# Designing a nanobody against a bacterial four helix bundle protein

The target is a bacterial four helix bundle protein.

Target sequence: MNKITKFEDLLVWQEAMDLVESTYKIFNSSRDYGFLNQIQRSAVSIPSNIAEGYERQTSKEFVQYLYISKGSCGEYRTQLYISRRLNKIEQENFEFLLNKSQKISAMLVKLIKTRRENFS

Starting nanobody (both chains numbered sequentially): QVQLQESGGGLVQAGGSLRLSCAASGSTALIQVTGWYRQAPGKEREFVAGIRSFFYTYYADSVKGRFTISRDNDTVYLQMNSLKPEDTAVYYCAASRSSRALSSDEYDYWGQGTQVTVSS

Folding the sequences together gives this model.
């Protein structure tokens, strides 16, 4: 089992970084810069909030940032649905990003549950 | 959907170097892991090196310190230094849609291979 000694060791952070890269690649040719800016910002917020929470002093603070990260997952997923409805993304790419964002959200739930057990 | 094209193979003297390239085309945003496998005559295909989309690198023990995997956009490179006769094999590029591709059956796409021959 791999030790967690820094946020880069967290699997959820790694998956979130992969999501960011895929998002940038999939939307690379978009000329809808307003939408592009929004979905890129949402994607980047996911791993950024995981990292910031990890660097805070307490598990309680970490959980607060994990909830913020989970919120960014919801915002990102909404933007994916918008992009699909407006034909800004191919179906295969949409399904890939959707599934990955849902996996990340589920991983955040598990991590939050584990860290909340340390409050007592 | 994804096509992989290897290049850079050839004949080299023991102690020499070669650089293999794997160019990906098609739906490349879906690629999460790219790796190199090799197969010597009469032997099973074996893992050599892999790179995850966010630059996590993995090496077989037999090549650690001698081979370096790297990535530039949709092209993955394998720099092979201090080559030995036992490195002689057909080298295959492979790519997976899974970030946790640990065995060859988890790779979705394969190139046709490039021959590397190391003479003494």
């Amino acid at each position: 089992m791999n030790k967690i000694t820094k946020f880069e060791d967290l699997l959820v952070w790694q998956e979130a970084m992969d999501l960011v890269e895929s998002t940038y690649k999939i939307f690379n040719s978009s000329r809808d810069y307003g939408f592009l800016n929004q979905i890129q910002r949402s994607a980047v917020s996911i791993p950024s909030n995981i990292a910031e929470g990890y660097e805070r002093q307490t598990s309680k603070e970490f959980v607060q940032y994990l909830y913020i990260s989970k919120g960014s997952c919801g915002e990102y997923r909404t933007q994916l649905y918008i992009s699909r409805r407006l034909n800004k993304i191919e179906q295969e790419n949409f399904e890939f990003l959707l599934n990955k964002s849902q996996k990340i959200s589920a991983m955040l739930v598990k991590l939050i549950k584990t860290r909340r057990e340390n409050f007592s | 959907q994804v096509q992989l094209q290897e290049s850079g193979g050839g004949l080299v003297q023991a102690g020499g170097s070669l650089r293999l390239s794997c160019a990906a085309s098609g739906s490349t945003a879906l690629i999460q892991v790219t790796g190199w496998y090799r197969q010597a005559p009469g032997k099973e295909r074996e893992f050599v090196a892999g790179i995850r989309s966010f630059f996590y690198t993995y090496y077989a023990d037999s090549v650690k310190g001698r081979f370096t995997i790297s990535r530039d956009n949709d092209t993955v490179y394998l720099q092979m230094n201090s080559l030995k006769p036992e490195d002689t094999a057909v080298y295959y590029c492979a790519a997976s849609r899974s970030s946790r591709a640990l065995s060859s059956d988890e790779y979705d796409y394969w190139g046709q291979g490039t021959q590397v021959t190391v003479s003494s």

Every structure and binding outcome here is a model's prediction, untested at the bench.

## Variant 1

Q: What follows from changing the nanobody's L to R at position 30 (CDR1), F to Y at 54 and Y to G at 56 (both CDR2)?

A: The combination is computed to be about neutral. Neither design has a reliable placement on the target, so contacts cannot be compared. The starting design remains the incumbent.

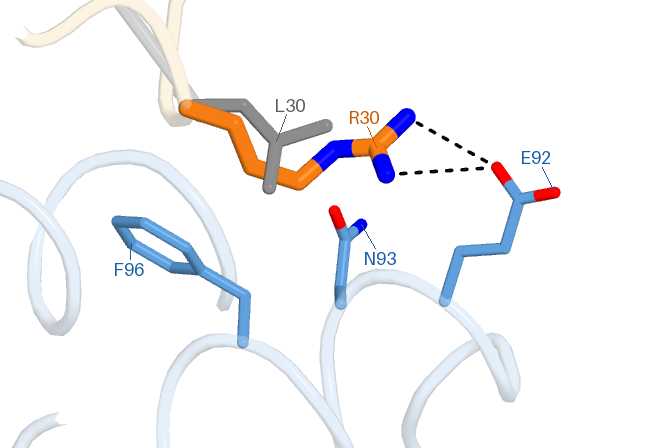
L to R at position 30 with target E92, N93 and F96; old side chains are gray, new ones orange and target residues blue. Dashes in these pictures mark polar contacts in a single prediction; the text counts only contacts that most of the models share.

## Variant 2

Q: What about L to F at position 30, R to G at 52 and Y to K at 56?

A: This is a poorer predicted binder. Docking remains uncertain, so no contact accounts for the decline.

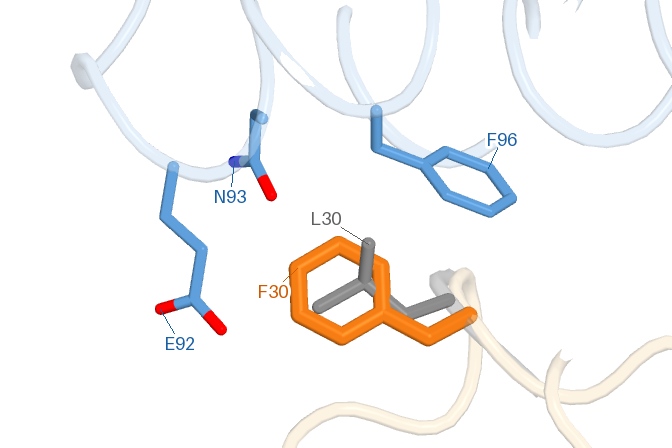
L to F at position 30 with target E92, N93 and F96.

## Variant 3

Q: How does R to H at position 52 fare alone?

A: The change is computed to be unfavorable. Histidine is shorter and mostly uncharged, suggesting that arginine's reach or charge matters, though neither design docks convincingly.

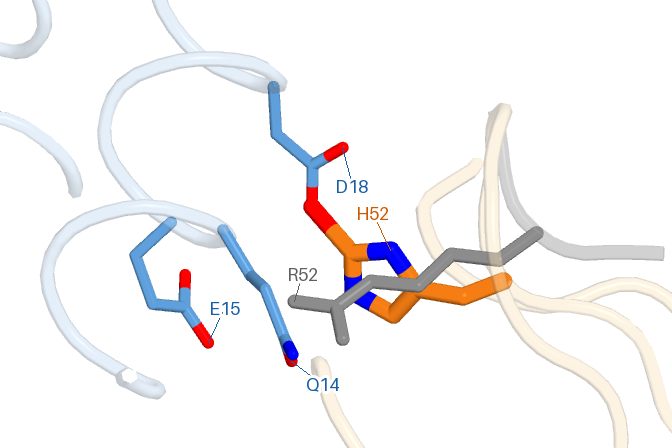
R to H at position 52 with target Q14, E15 and D18.

## Variant 4

Q: What does S to N at position 27, in CDR1, do?

A: It gives a better predicted binder, which becomes the incumbent. A credible pose emerges, with N27 hydrogen bonding to target N93. The amide, longer than serine's side chain, plausibly reaches a partner that helps anchor the loop.

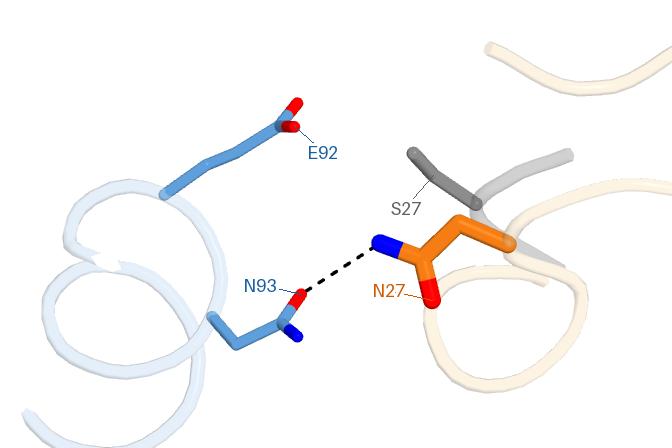
S to N at position 27 with target E92 and N93.

## Variant 5

Q: How do L to F at position 30, S to Y at 53 and S to I at 99 (CDR3) compare?

A: Together they are computed to be strongly unfavorable. In the incumbent, L30 rests against target E92 and F96, while S53 and S99 hydrogen bond to target E21 and E15, respectively. The variant has no dependable pose, perhaps because bulkier side chains crowd these sites.

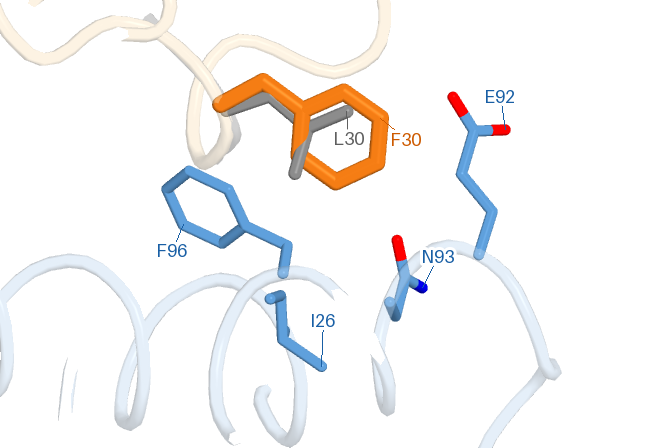
L to F at position 30 with target I26, E92, N93 and F96.

## Variant 6

Q: What comes of A to T at position 29, Q to D at 32 and S to F at 53?

A: The result is a much poorer predicted binder, with uncertain docking. The incumbent's A29 nestles against target K25 and I26, its backbone hydrogen bonding to S22. Its Q32 hydrogen bonds to target S22 and K100 and lies against F96. Crowding at 29 or 53, or losing the amide at 32, could each contribute.

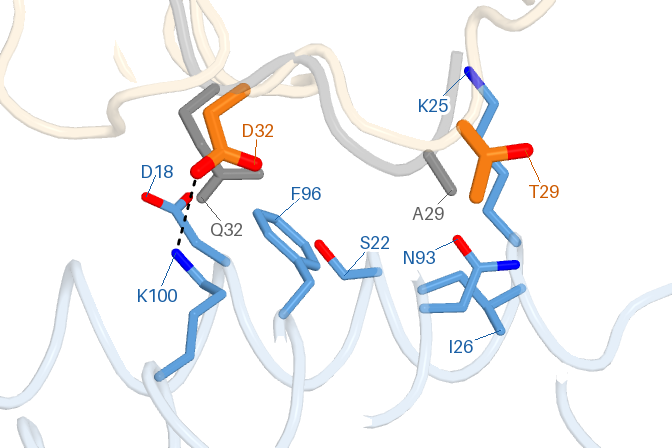
Q to D at position 32 and A to T at 29 with target D18, S22, K25, I26, F96 and K100.

## Variant 7

Q: And A to S at position 29 with Q to L at 32?

A: This pair is computed to be unfavorable, and the pose becomes unreliable. Leucine cannot reproduce glutamine's hydrogen bonds to target S22 and K100, and serine adds polarity beside target I26. Either might be responsible.

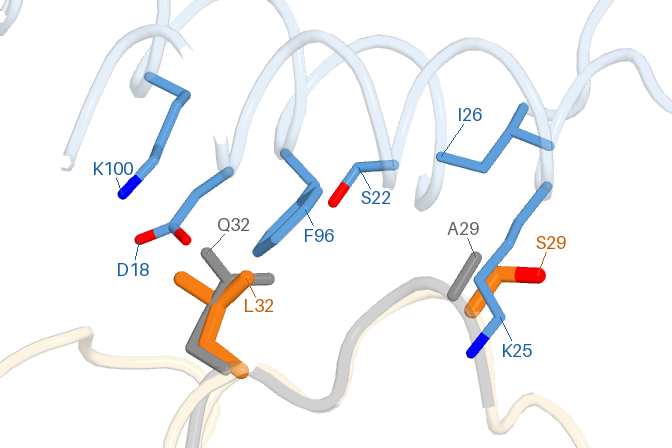
Q to L at position 32 and A to S at 29 with target S22, I26, F96 and K100.

## Variant 8

Q: In CDR3, what is the effect of S to D at position 98, S to G at 99 and R to T at 100?

A: A better predicted binder results, and all three changes carry forward. D98 grazes target K103, where S98 had no stable contact. T100 brushes target E15, whereas R100 brushed L11 and K103. Position 99 loses its hydrogen bond to E15, and nanobody R52 stops packing against target Q14. These contacts hardly explain the gain, although a more negative loop may suit K103.

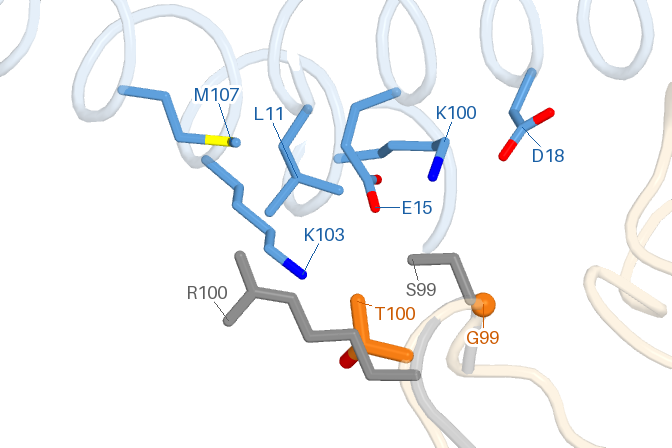
S to G at position 99 and R to T at 100 with target L11, E15 and K103.

## Variant 9

Q: What happens with N to S at position 27, A to G at 29 and R to L at 97?

A: The set is computed to be very unfavorable, leaving no trustworthy pose. It removes the amide that bonds to target N93, the methyl against K25 and I26, and the charge that lets nanobody R97 form a salt bridge with target E92. Their separate costs are unknown.

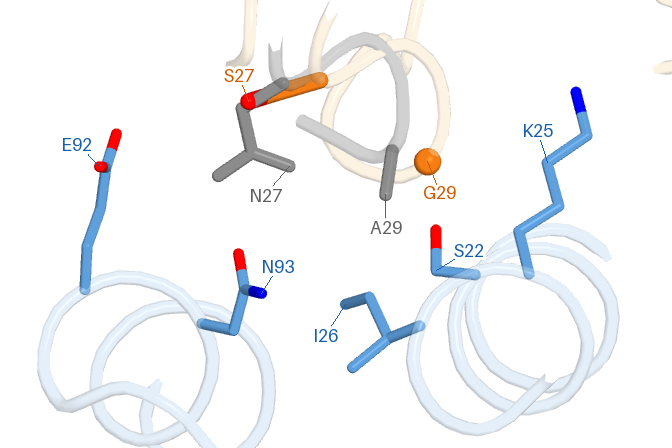
A to G at position 29 and N to S at 27 with target K25, I26, E92 and N93.

## Variant 10

Q: How does N to A at position 27 perform?

A: It makes a poorer predicted binder. Alanine's side chain cannot hydrogen bond to target N93, and docking turns uncertain.

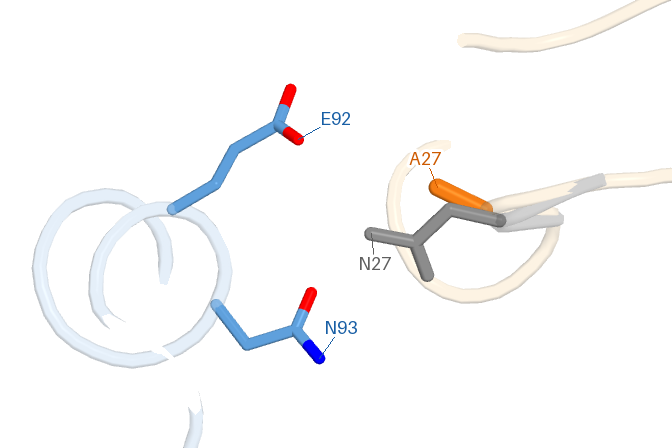
N to A at position 27 with target E92 and N93.

## Variant 11

Q: What about N to L at position 27?

A: This too is computed to be unfavorable, again without a settled pose. Leucine approximates asparagine's size but is nonpolar. Taken with serine and alanine, it suggests that target N93 needs a partner with both reach and hydrogen bonding ability.

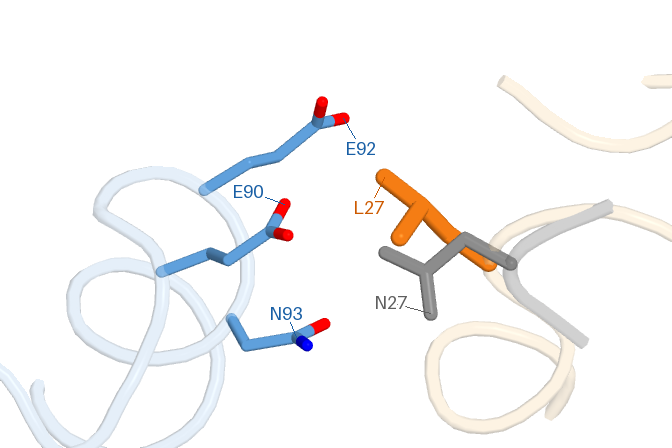
N to L at position 27 with target E90, E92 and N93.

## Variant 12

Q: How do L to M at position 30, Q to I at 32 and R to K at 52 fare?

A: The variant is a poorer predicted binder. M30 preserves the packing on target E92 and F96. I32 lies against D18 and F96 but forfeits the hydrogen bonds to S22 and K100. Nanobody R52 hydrogen bonds to target Q14 and forms salt bridges with E15 and D18, whereas lysine keeps only the E15 bridge. These losses apparently outweigh a new salt bridge from D98 and hydrogen bond from T100, both to target K103.

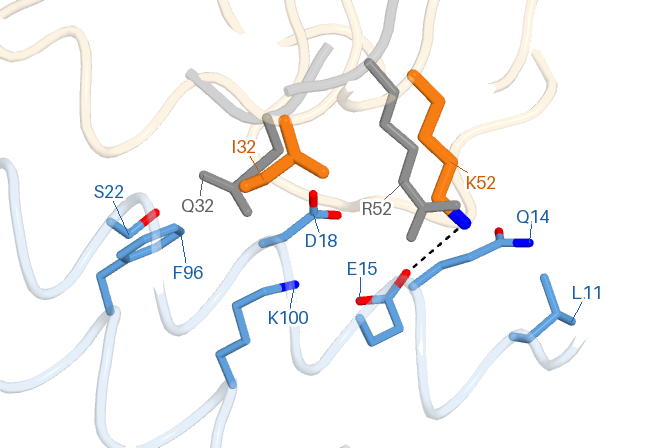
Q to I at position 32 and R to K at 52 with target Q14, E15, D18, S22, F96 and K100.

## Variant 13

Q: What results from T to Y at position 28, L to F at 30 and S to V at 53?

A: The trio is computed to be highly unfavorable, and no clear pose survives. The incumbent's T28 only skims target K25, and its S53 skims D18 and E21. Phenylalanine may fit poorly in L30's place against E92 and F96, but it is never tested alone.

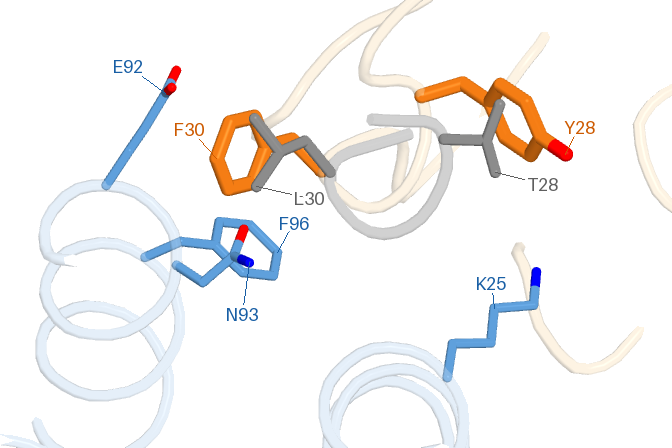
L to F at position 30 and T to Y at 28 with target K25, E92, N93 and F96.

## Variant 14

Q: What do Q to N at position 32 and Y to R at 56 do?

A: They yield a far better predicted binder, the new incumbent. N32 retains the hydrogen bonds to target S22 and K100 while packing against D18 instead of F96. R56, like the tyrosine, rests on target Q14 and hydrogen bonds to the backbone of E8.

Nanobody R52 now packs against Q14 and D18, and S53 bonds to the backbone of D18, though framework D74 loses a salt bridge with target K25. The shorter amide may let CDR2 sit closer, and arginine may suit the acidic surface, but neither is isolated.

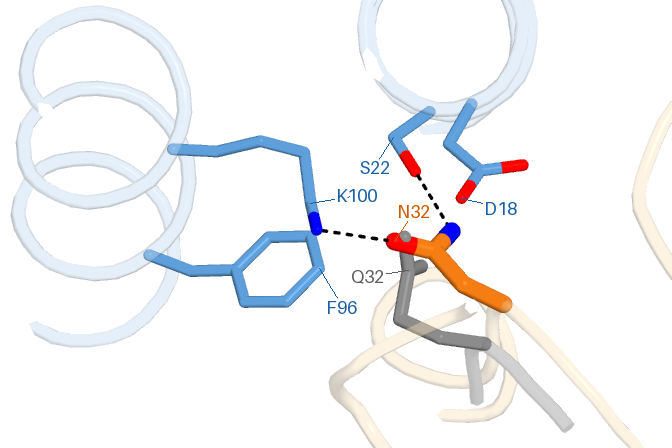
Q to N at position 32 with target D18, S22, F96 and K100.

## Variant 15

Q: How about A to L at position 29 and G to N at 99?

A: These are computed to be sharply unfavorable, and docking becomes doubtful. The incumbent's A29 lightly touches target S22, K25, I26 and F96, and its G99 lightly touches E15 and D18. Both sites may lack room for larger side chains.

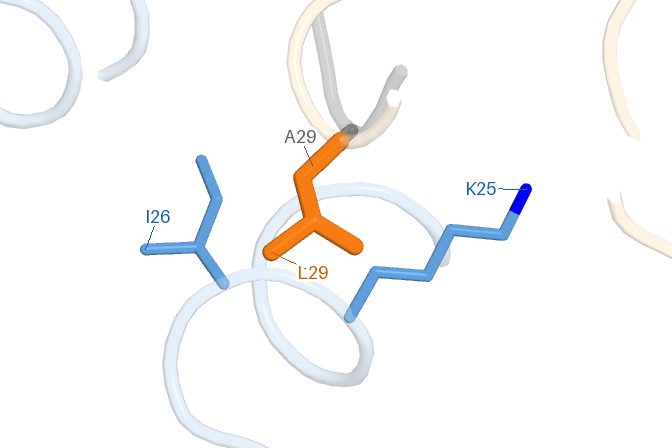
A to L at position 29 with target K25 and I26.

## Variant 16

Q: What follows from F to G at position 55, Y to R at 58 (both CDR2) and D to S at 105 (CDR3)?

A: This is a better predicted binder and takes over as the incumbent. None of the new residues holds a lasting target contact, and of the old ones only Y58 grazed Q14. Nanobody R56, however, trades its hydrogen bond to the backbone of target E8 for a salt bridge with D18. The benefit may be indirect, through loop shape or added positive charge.

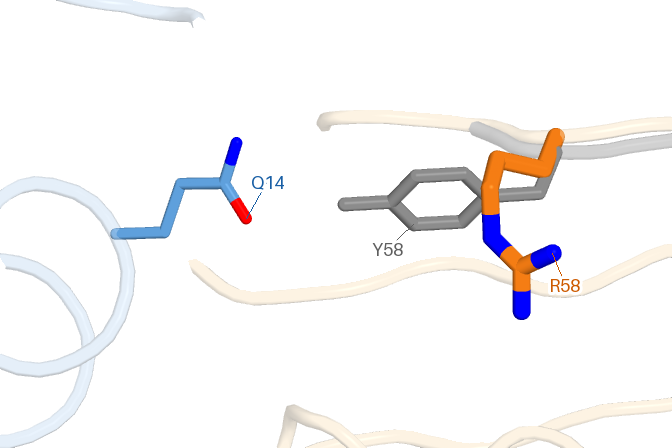
Y to R at position 58 with target Q14.

## Variant 17

Q: What is the effect of S to P at position 53, F to Y at 54 and D to E at 98?

A: A far poorer predicted binder emerges. S53 hydrogen bonds to target D18's side chain and backbone and packs against D18 and E21; proline, which donates no hydrogen bonds, only skims them. Y54 keeps F54's packing on target M17 and E21 and adds W13, but loses V20 and a backbone hydrogen bond to E21. E98 keeps the salt bridge with target K103 and no longer sits close to the like-charged E15.

Nanobody R56 leaves target Q14 and D18 for N2 and D9, and R52 stops packing against D18. Disruption around D18 probably outweighs A29's regained backbone bond to target S22.

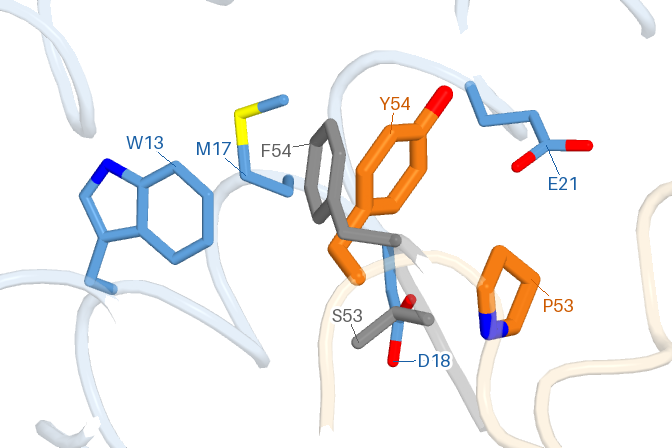
F to Y at position 54 and S to P at 53 with target W13, M17, D18 and E21, the old binder laid onto the new pose.

## Variant 18

Q: How do L to I at position 30, R to L at 52 and D to H at 98 compare?

A: The combination is computed to be heavily unfavorable. I30 keeps target F96 but loses E92. L52 holds none of arginine's contacts with target Q14, E15 and D18, and H98 gives up the K103 salt bridge. Nanobody S53 also loses its bond to the backbone of D18. Removing charges that complement the target is a likely cause.

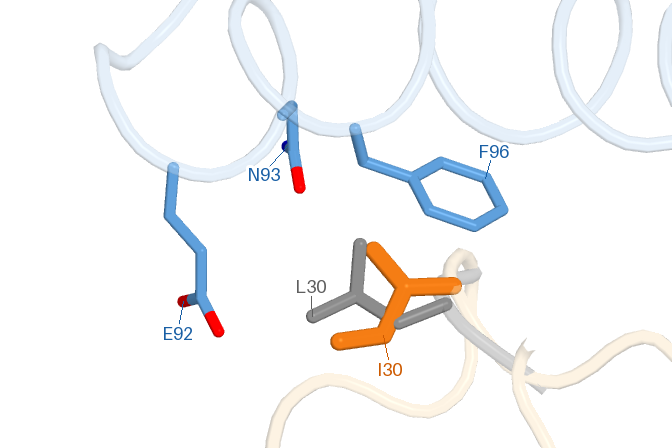
L to I at position 30 with target E92, N93 and F96.

## What the target wants

Variant 16 is the best design overall, a far better predicted binder than the start, with a confidently modelled interface.

Final sequence: QVQLQESGGGLVQAGGSLRLSCAASGNTALINVTGWYRQAPGKEREFVAGIRSFGRTRYADSVKGRFTISRDNDTVYLQMNSLKPEDTAVYYCAASRDGTALSSSEYDYWGQGTQVTVSS

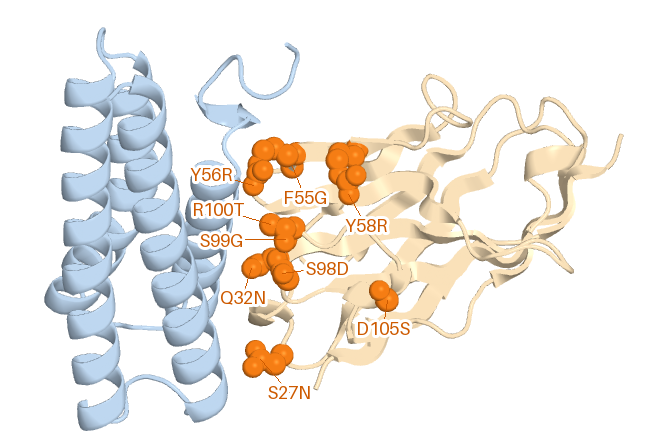
The final complex, with the target pale blue, the binder pale orange and side chains that differ from the start as orange spheres.

The predictions favor positive and hydrogen bonding side chains along the target's acidic helix. Nanobody R52 pairs with target E15 and D18, R56 with D18, and framework R71 with E21. The small hydroxyl of S53 bonds to D18, while F54 covers target M17, V20 and E21.

In CDR1 they favor compact amides: N27 bonds to target E92 and N93, and N32 to S22 and K100. Between them, a small A29 fits against target I26 and an aliphatic L30 against E92 and F96. In CDR3, R97 lies on target F96, T100 rests on E15, and an acidic D98 pairs with K103 despite the nearby E15.

The predictions argue against shortening or removing the amide at 27 and against replacing R52. With less certainty, since these changes come in groups, they also disfavor nonpolar or acidic residues at 32, phenylalanine at 30, and anything larger at 29, 53 or 99.